Interviewer: A glycine sits partway along a helix of our target, the ribosomal processing cysteine protease Prp from Paenibacillus, leaving the backbone there unshielded by a side chain.

The target sequence is: MITVTFVRSAANRRIVSFAVSGHADYAKRGRDIVCAGVSAVTVGTVNAIEAVAGVALPASMRDGWVQSDIPTQADPSVDERVQLLLEGMAVMIDTIQQSYGKYVAIQEQLVE

The starting minibinder is: SSVTFEELRREAEKLPDEVAVKLLSGQFELFARASDTDEGREVAEKAKGMSPGEAKEYVLKELIAYLKRQRNQ

Predicted starting complex, target first:
Amino acid sequence: MITVTFVRSAANRRIVSFAVSGHADYAKRGRDIVCAGVSAVTVGTVNAIEAVAGVALPASMRDGWVQSDIPTQADPSVDERVQLLLEGMAVMIDTIQQSYGKYVAIQEQLVE
Amino acid sequence: SSVTFEELRREAEKLPDEVAVKLLSGQFELFARASDTDEGREVAEKAKGMSPGEAKEYVLKELIAYLKRQRNQ
Repeated sequence: MITVTFVRSAANRRIVSFAVSGHADYAKRGRDIVCAGVSAVTVGTVNAIEAVAGVALPASMRDGWVQSDIPTQADPSVDERVQLLLEGMAVMIDTIQQSYGKYVAIQEQLVE
Repeated sequence: SSVTFEELRREAEKLPDEVAVKLLSGQFELFARASDTDEGREVAEKAKGMSPGEAKEYVLKELIAYLKRQRNQ
């Protein structure tokens, strides 16, 4: 089971952090096409945020795990671009989950 | 720490060619639209004329090249 968590502001629903966690058994991860798909989407999005929006996220990555806080950008137009890319990631992961439903759990948490 | 282009290539290489083409093309279209360009759509259209293996390599190469250009601007 791959778990993807989006943490959002209750006030405006801005994504304030995300985490992708996978199987505890690393020997099986290399055979998990669903894990590879979610990882490619997530890694691609982090790269795009840096390249397209100019924002280097405080992301950490290890075998099958990616997480980052999403600091609010001082320039609102930059912050909007970051959020658009993150919403795109959420949509793509939802699409994978619809095709492979028992292998992806998507969780949403609201924070004040 | 930032995630590298090598990491993107490594994860994409684990996918079946047809799955990778669809996933990477969709990502590219989204990323290019975020910067108001149609480059992602144009790459996706050209990839349709290729075999799945050729299309995967083409789209991946073009996506990474695009991201590198954006980083240097």

What are we comparing?

Designer: Variants with swaps in the binder, each set against the parent, meaning the best design so far. Structures and outcomes alike are computed predictions about the interface, not measurements. The starting design has no reliable pose.

Interviewer: What does Q27M do?

Designer: It is predicted to stabilize the complex, and it becomes the parent. A pose emerges with M27, on the binder's second helix, lying against target A40, V41, M92 and that glycine, G44. A flexible, nonpolar side chain probably suits this greasy patch better than glutamine's amide.

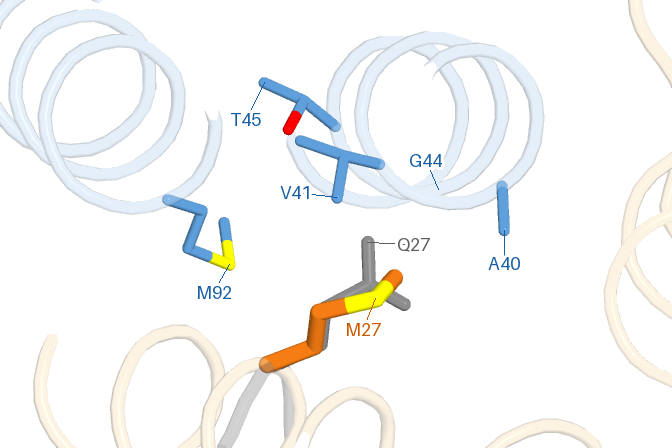
Q27M beside target A40, V41, G44, T45 and M92, with the old side chain gray, the new one orange and the target's residues blue. Throughout, dashed lines are the polar contacts of just the one model drawn; the text follows the consensus of the predictions, so the two can differ.

Interviewer: And T4S with S35A?

Designer: The pair is predicted to boost binding and is kept. In a binder loop, S4 retains threonine's backbone hydrogen bond to target N47. On the second helix, S35 only grazed target V52 and R81, while A35 rests on V52, plausibly a better partner for a methyl group. Binder R71 gains contact with target E50 as S1 loses its hydrogen bond there. Neither swap can be credited separately.

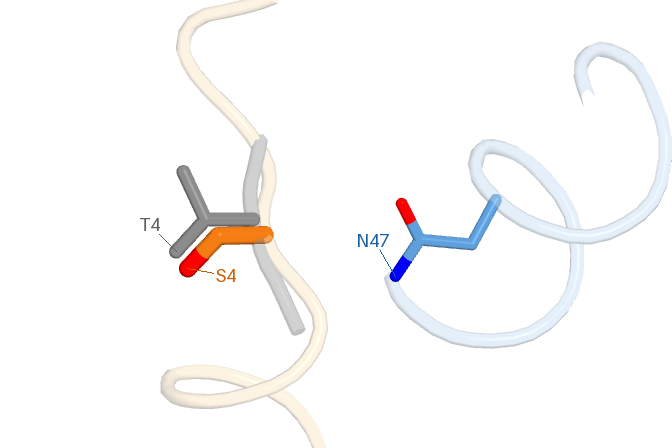
T4S beside target N47.

Interviewer: What about G26A?

Designer: It is predicted to stabilize the complex, so it carries forward. The contacts don't explain why: neither residue steadily touches the target, and binder L30 loses target M92. Alanine favors helices more than glycine does, so it may steady the second helix.

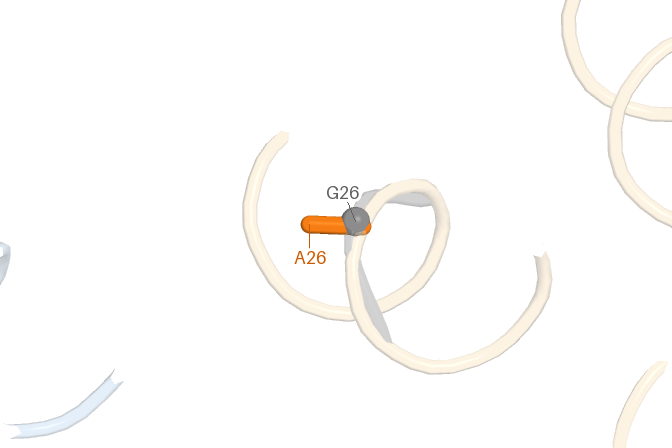
G26A, with no target residue close enough to draw.

Interviewer: How do L23I, L30V, F31M and Y66W fare together?

Designer: They are predicted to destabilize the complex severely, and the parent stands. No dependable pose remains. In the parent, L23 meets target G37 and V41, L30 meets G88, and F31 covers G44, T45, A48 and L85, while Y66 has no steady partner. Reshaping so much of the second helix's face may spoil its fit.

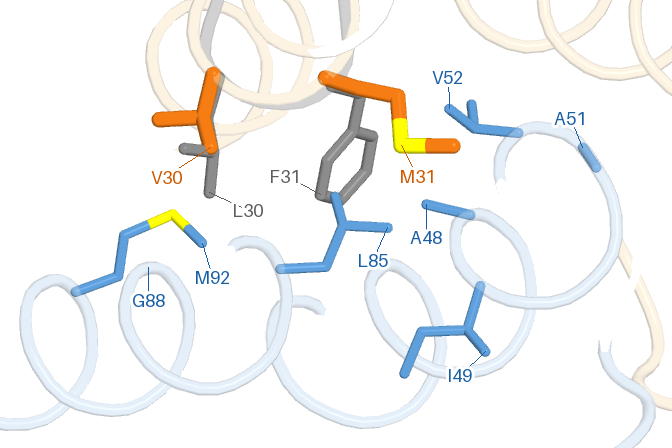
F31M and L30V laid onto the parent's pose, near target A48, V52, L85, G88 and M92.

Interviewer: What comes of E7A with Y66F?

Designer: This variant is predicted to boost binding and takes over as parent. On the first helix, A7 touches target M61 as glutamate did. On the fourth, F66 brushes target V52, where tyrosine made no lasting contact. Shedding polar groups near nonpolar residues may help, though the contacts change little.

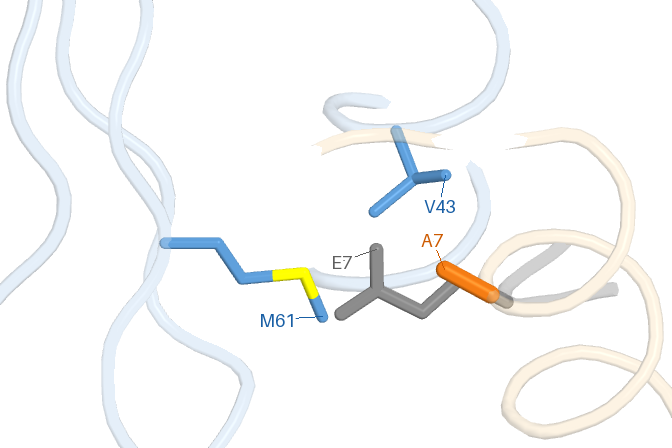
E7A beside target V43 and M61.

Interviewer: And L8H with E11L?

Designer: They are predicted to diminish binding sharply, so both are dropped. The parent's first helix sets L8 against target A40 and G44, and E11 against S39 and A40; the variant has no trustworthy pose. A polar histidine may be a poor cover for that small-residue patch, but E11L could also contribute.

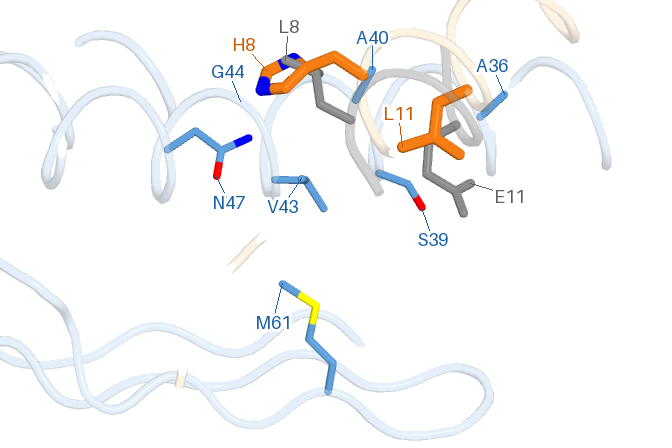
E11L and L8H near target A36, S39, A40, V43, G44 and N47.

Interviewer: What about L30V alone?

Designer: It is predicted to destabilize the complex greatly and is discarded. Valine still touches target G88, but binder A7 loses target M61 and A35 loses V52. A shorter side chain, branched next to the backbone and less comfortable in a helix, may shift how the whole binder sits.

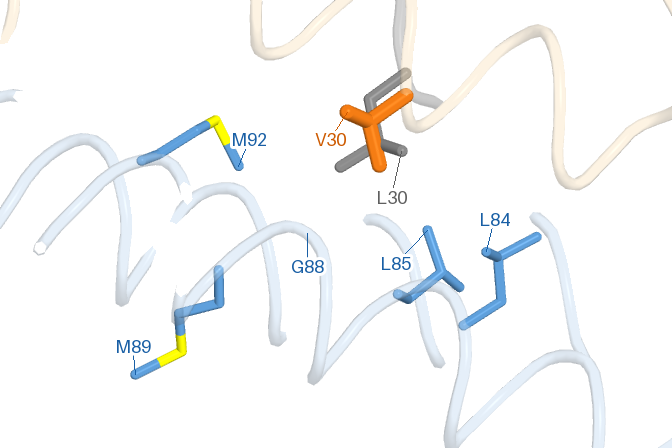
L30V near target L84, L85, G88, M89 and M92.

Interviewer: Take V3Y, L8N, E11Q and A12F.

Designer: That set is predicted to diminish binding heavily, and the parent stays. The pose becomes uncertain. In the parent, loop residue V3 lies on target V43 and V46, while L8, E11 and, faintly, A12 touch target A40. Polarity at position 8 is again a suspect, as is the added aromatic bulk.

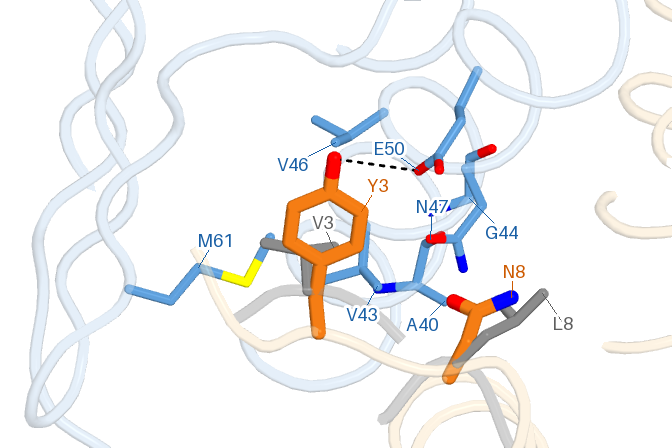
V3Y and L8N near target A40, V43, G44, V46 and N47.

Interviewer: And P16V, L30M, F66Y and L67F?

Designer: Together they are predicted to destabilize the complex badly, so none survives. Before, loop residue P16 touched target I33, L30 met G88, F66 grazed V52, and L67 lay on A48 and A51. Now no convincing pose forms. Losing proline's rigidity or crowding those alanines could be responsible.

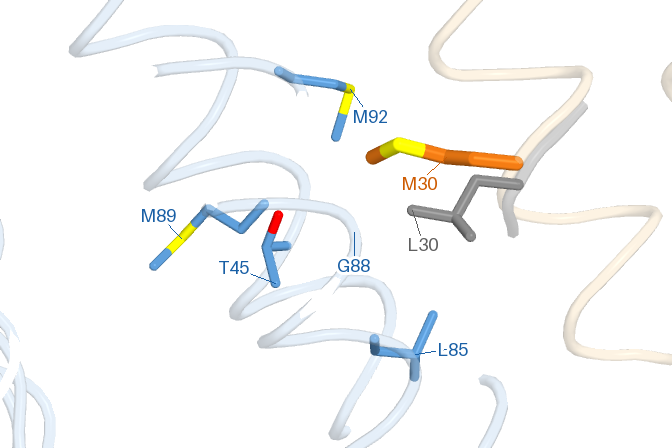
L30M laid onto the parent's pose, near target T45, L85, G88, M89 and M92.

Interviewer: What happens with V3R and F66Y?

Designer: The variant is predicted to diminish binding steeply and is set aside, again without a reliable pose. Earlier parents docked with Y66, so suspicion falls more on V3R, which puts a long, charged side chain where valine lay on target V43 and V46.

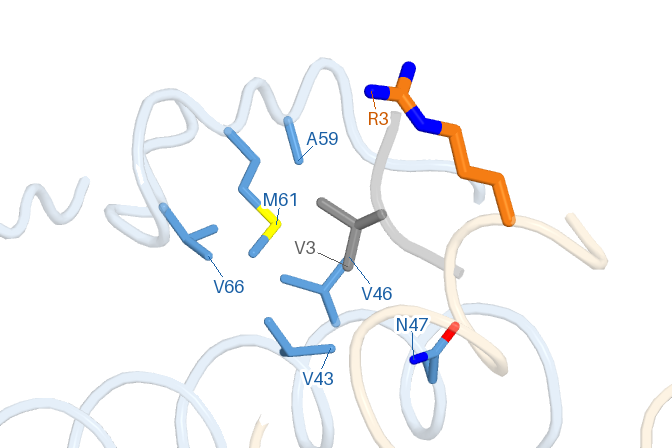
V3R laid onto the parent's pose, near target V43, V46, N47 and M61.

Interviewer: How about V19A, F31Y, R33K and K68E?

Designer: These are predicted to stabilize the complex, and all pass into the new parent. Y31 keeps phenylalanine's contacts with target G44, T45, A48 and L85, and adds hydrogen bonding to the backbone of G44 and T45. A19 gives up a faint touch on target I33 and Y100, and binder positions 33 and 68 have no steady partners before or after. Binder L30 gains target L85, while V3 loses V43 and V46, and A7 loses M61. The hydroxyl is an appealing explanation, but it isn't isolated.

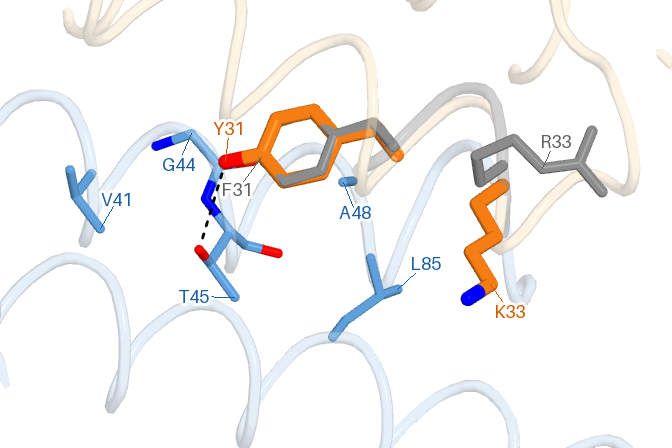
F31Y and R33K, with target V41, G44, T45, A48 and L85.

Interviewer: And M27L with Y31V?

Designer: They are predicted to diminish binding substantially, and the parent holds. L27 keeps target M92 and meets G44, but loses A40 and V41. V31 touches only A48, giving up the hydrogen bonding and the cover over G44, T45 and L85. Binder V3 regains target V43 and V46, and R71 forms a salt bridge with E50, but these apparently cannot offset a thinner center.

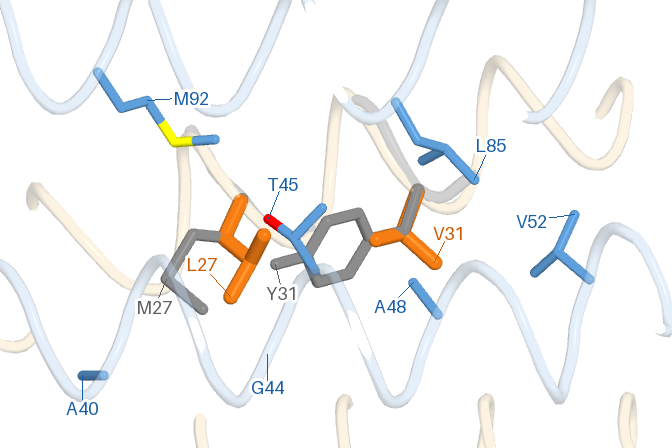
Y31V and M27L near target A40, G44, T45, A48, L85 and M92.

Interviewer: What of L23M, M27Y, A34W and L67W?

Designer: The combination is predicted to destabilize the complex profoundly and is rejected. No credible pose results. Every swap disturbs a contact, including A34, which sits on target L85 and makes a backbone hydrogen bond to R81. Large rings probably don't fit where the helices approach so closely.

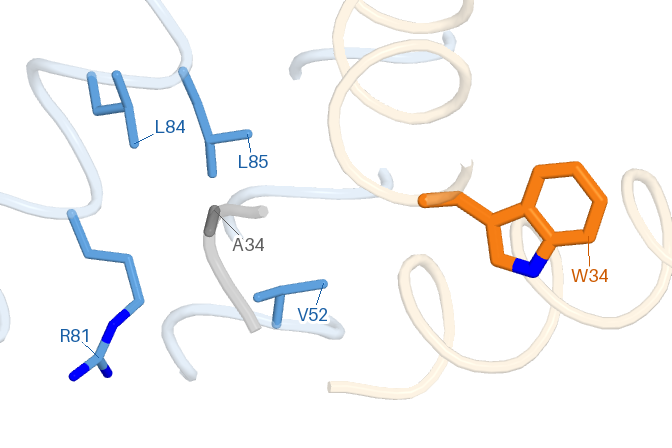
A34W laid onto the parent's pose, near target V52, R81, L84 and L85.

Interviewer: And L30R with Y31F?

Designer: Binding is predicted to stay about the same, so the parent remains. R30 keeps target G88 and trades L84 and L85 for V91 and M92, perhaps using its long nonpolar stem. F31 keeps the ring's contacts without the hydrogen bonding, and binder L15 loses target G37. The ring may matter more than the hydroxyl, unless arginine is compensating.

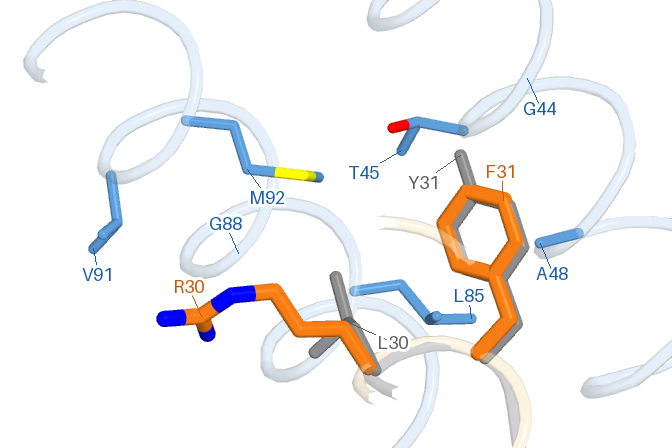
Y31F and L30R near target G44, T45, A48, G88, V91 and M92.

Interviewer: What do L8K, A12V, L15M and L23E do?

Designer: They are predicted to diminish binding drastically, leaving no dependable pose, and are not kept. In the parent, L8, L15 and L23 cover the target helix from I33 to G44, with A12 skimming A40. Burying charges at positions 8 and 23 is a likely cost.

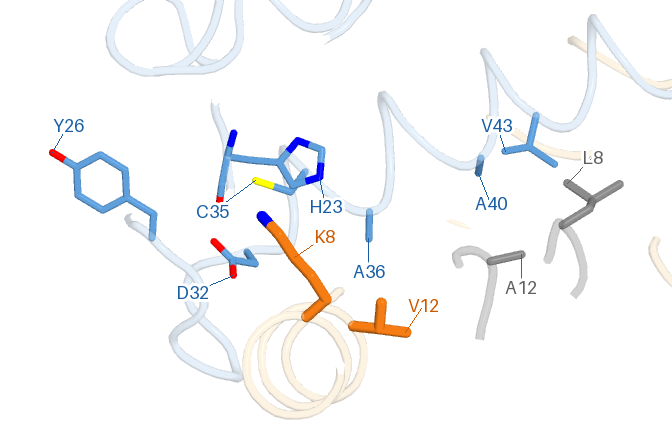
L8K and A12V laid onto the parent's pose, near target C35, A36, A40 and V43.

Interviewer: And L15F?

Designer: It is predicted to destabilize the complex strongly, so leucine stays. From its loop, F15 still touches target I33, A36 and G37. But binder L8 loses target G44, L23 loses G37 and L30 loses L85, although A35 picks up V52. The larger ring may prop the binder away.

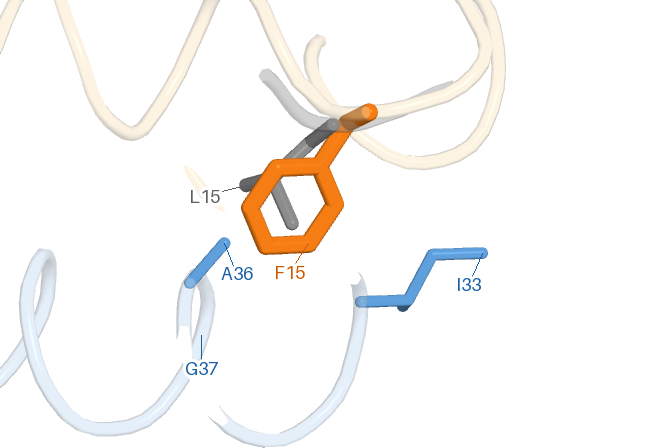
L15F beside target I33, A36 and G37.

Interviewer: Which design comes out best overall?

Designer: The one carrying T4S, E7A, V19A, G26A, Q27M, F31Y, R33K, S35A, Y66F and K68E. It is predicted to bind far better than the start, with a confidently modelled interface.

Its sequence is: SSVSFEALRREAEKLPDEAAVKLLSAMFELYAKAADTDEGREVAEKAKGMSPGEAKEYVLKELIAFLERQRNQ

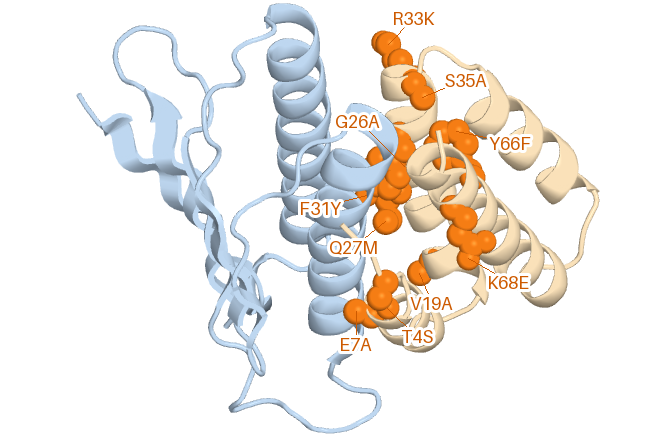
The final complex, with the target pale blue, the binder pale orange and side chains that differ from the start as orange spheres.

Interviewer: So what does this target want from a binder?

Designer: The predictions favor closely fitted nonpolar side chains over helices rich in glycine and alanine. At the center, they favor methionine at binder position 27 against target A40, V41 and M92, and an aromatic ring at 31 over G44, T45, A48 and L85, with tyrosine's hydroxyl possibly optional. Leucines at 8, 15 and 23 cover the target stretch from I33 to G44, while F66 and L67 cover A48 to V52. Position 30 seems to need reach near target G88, and alanine suits 26 and 34.

They disfavor valine at 30 and phenylalanine at 15. Less certainly, since those swaps come in groups, they argue against polar or charged residues at 8 and 23, arginine at 3, a small residue at 31 and bulky rings at 34 and 67.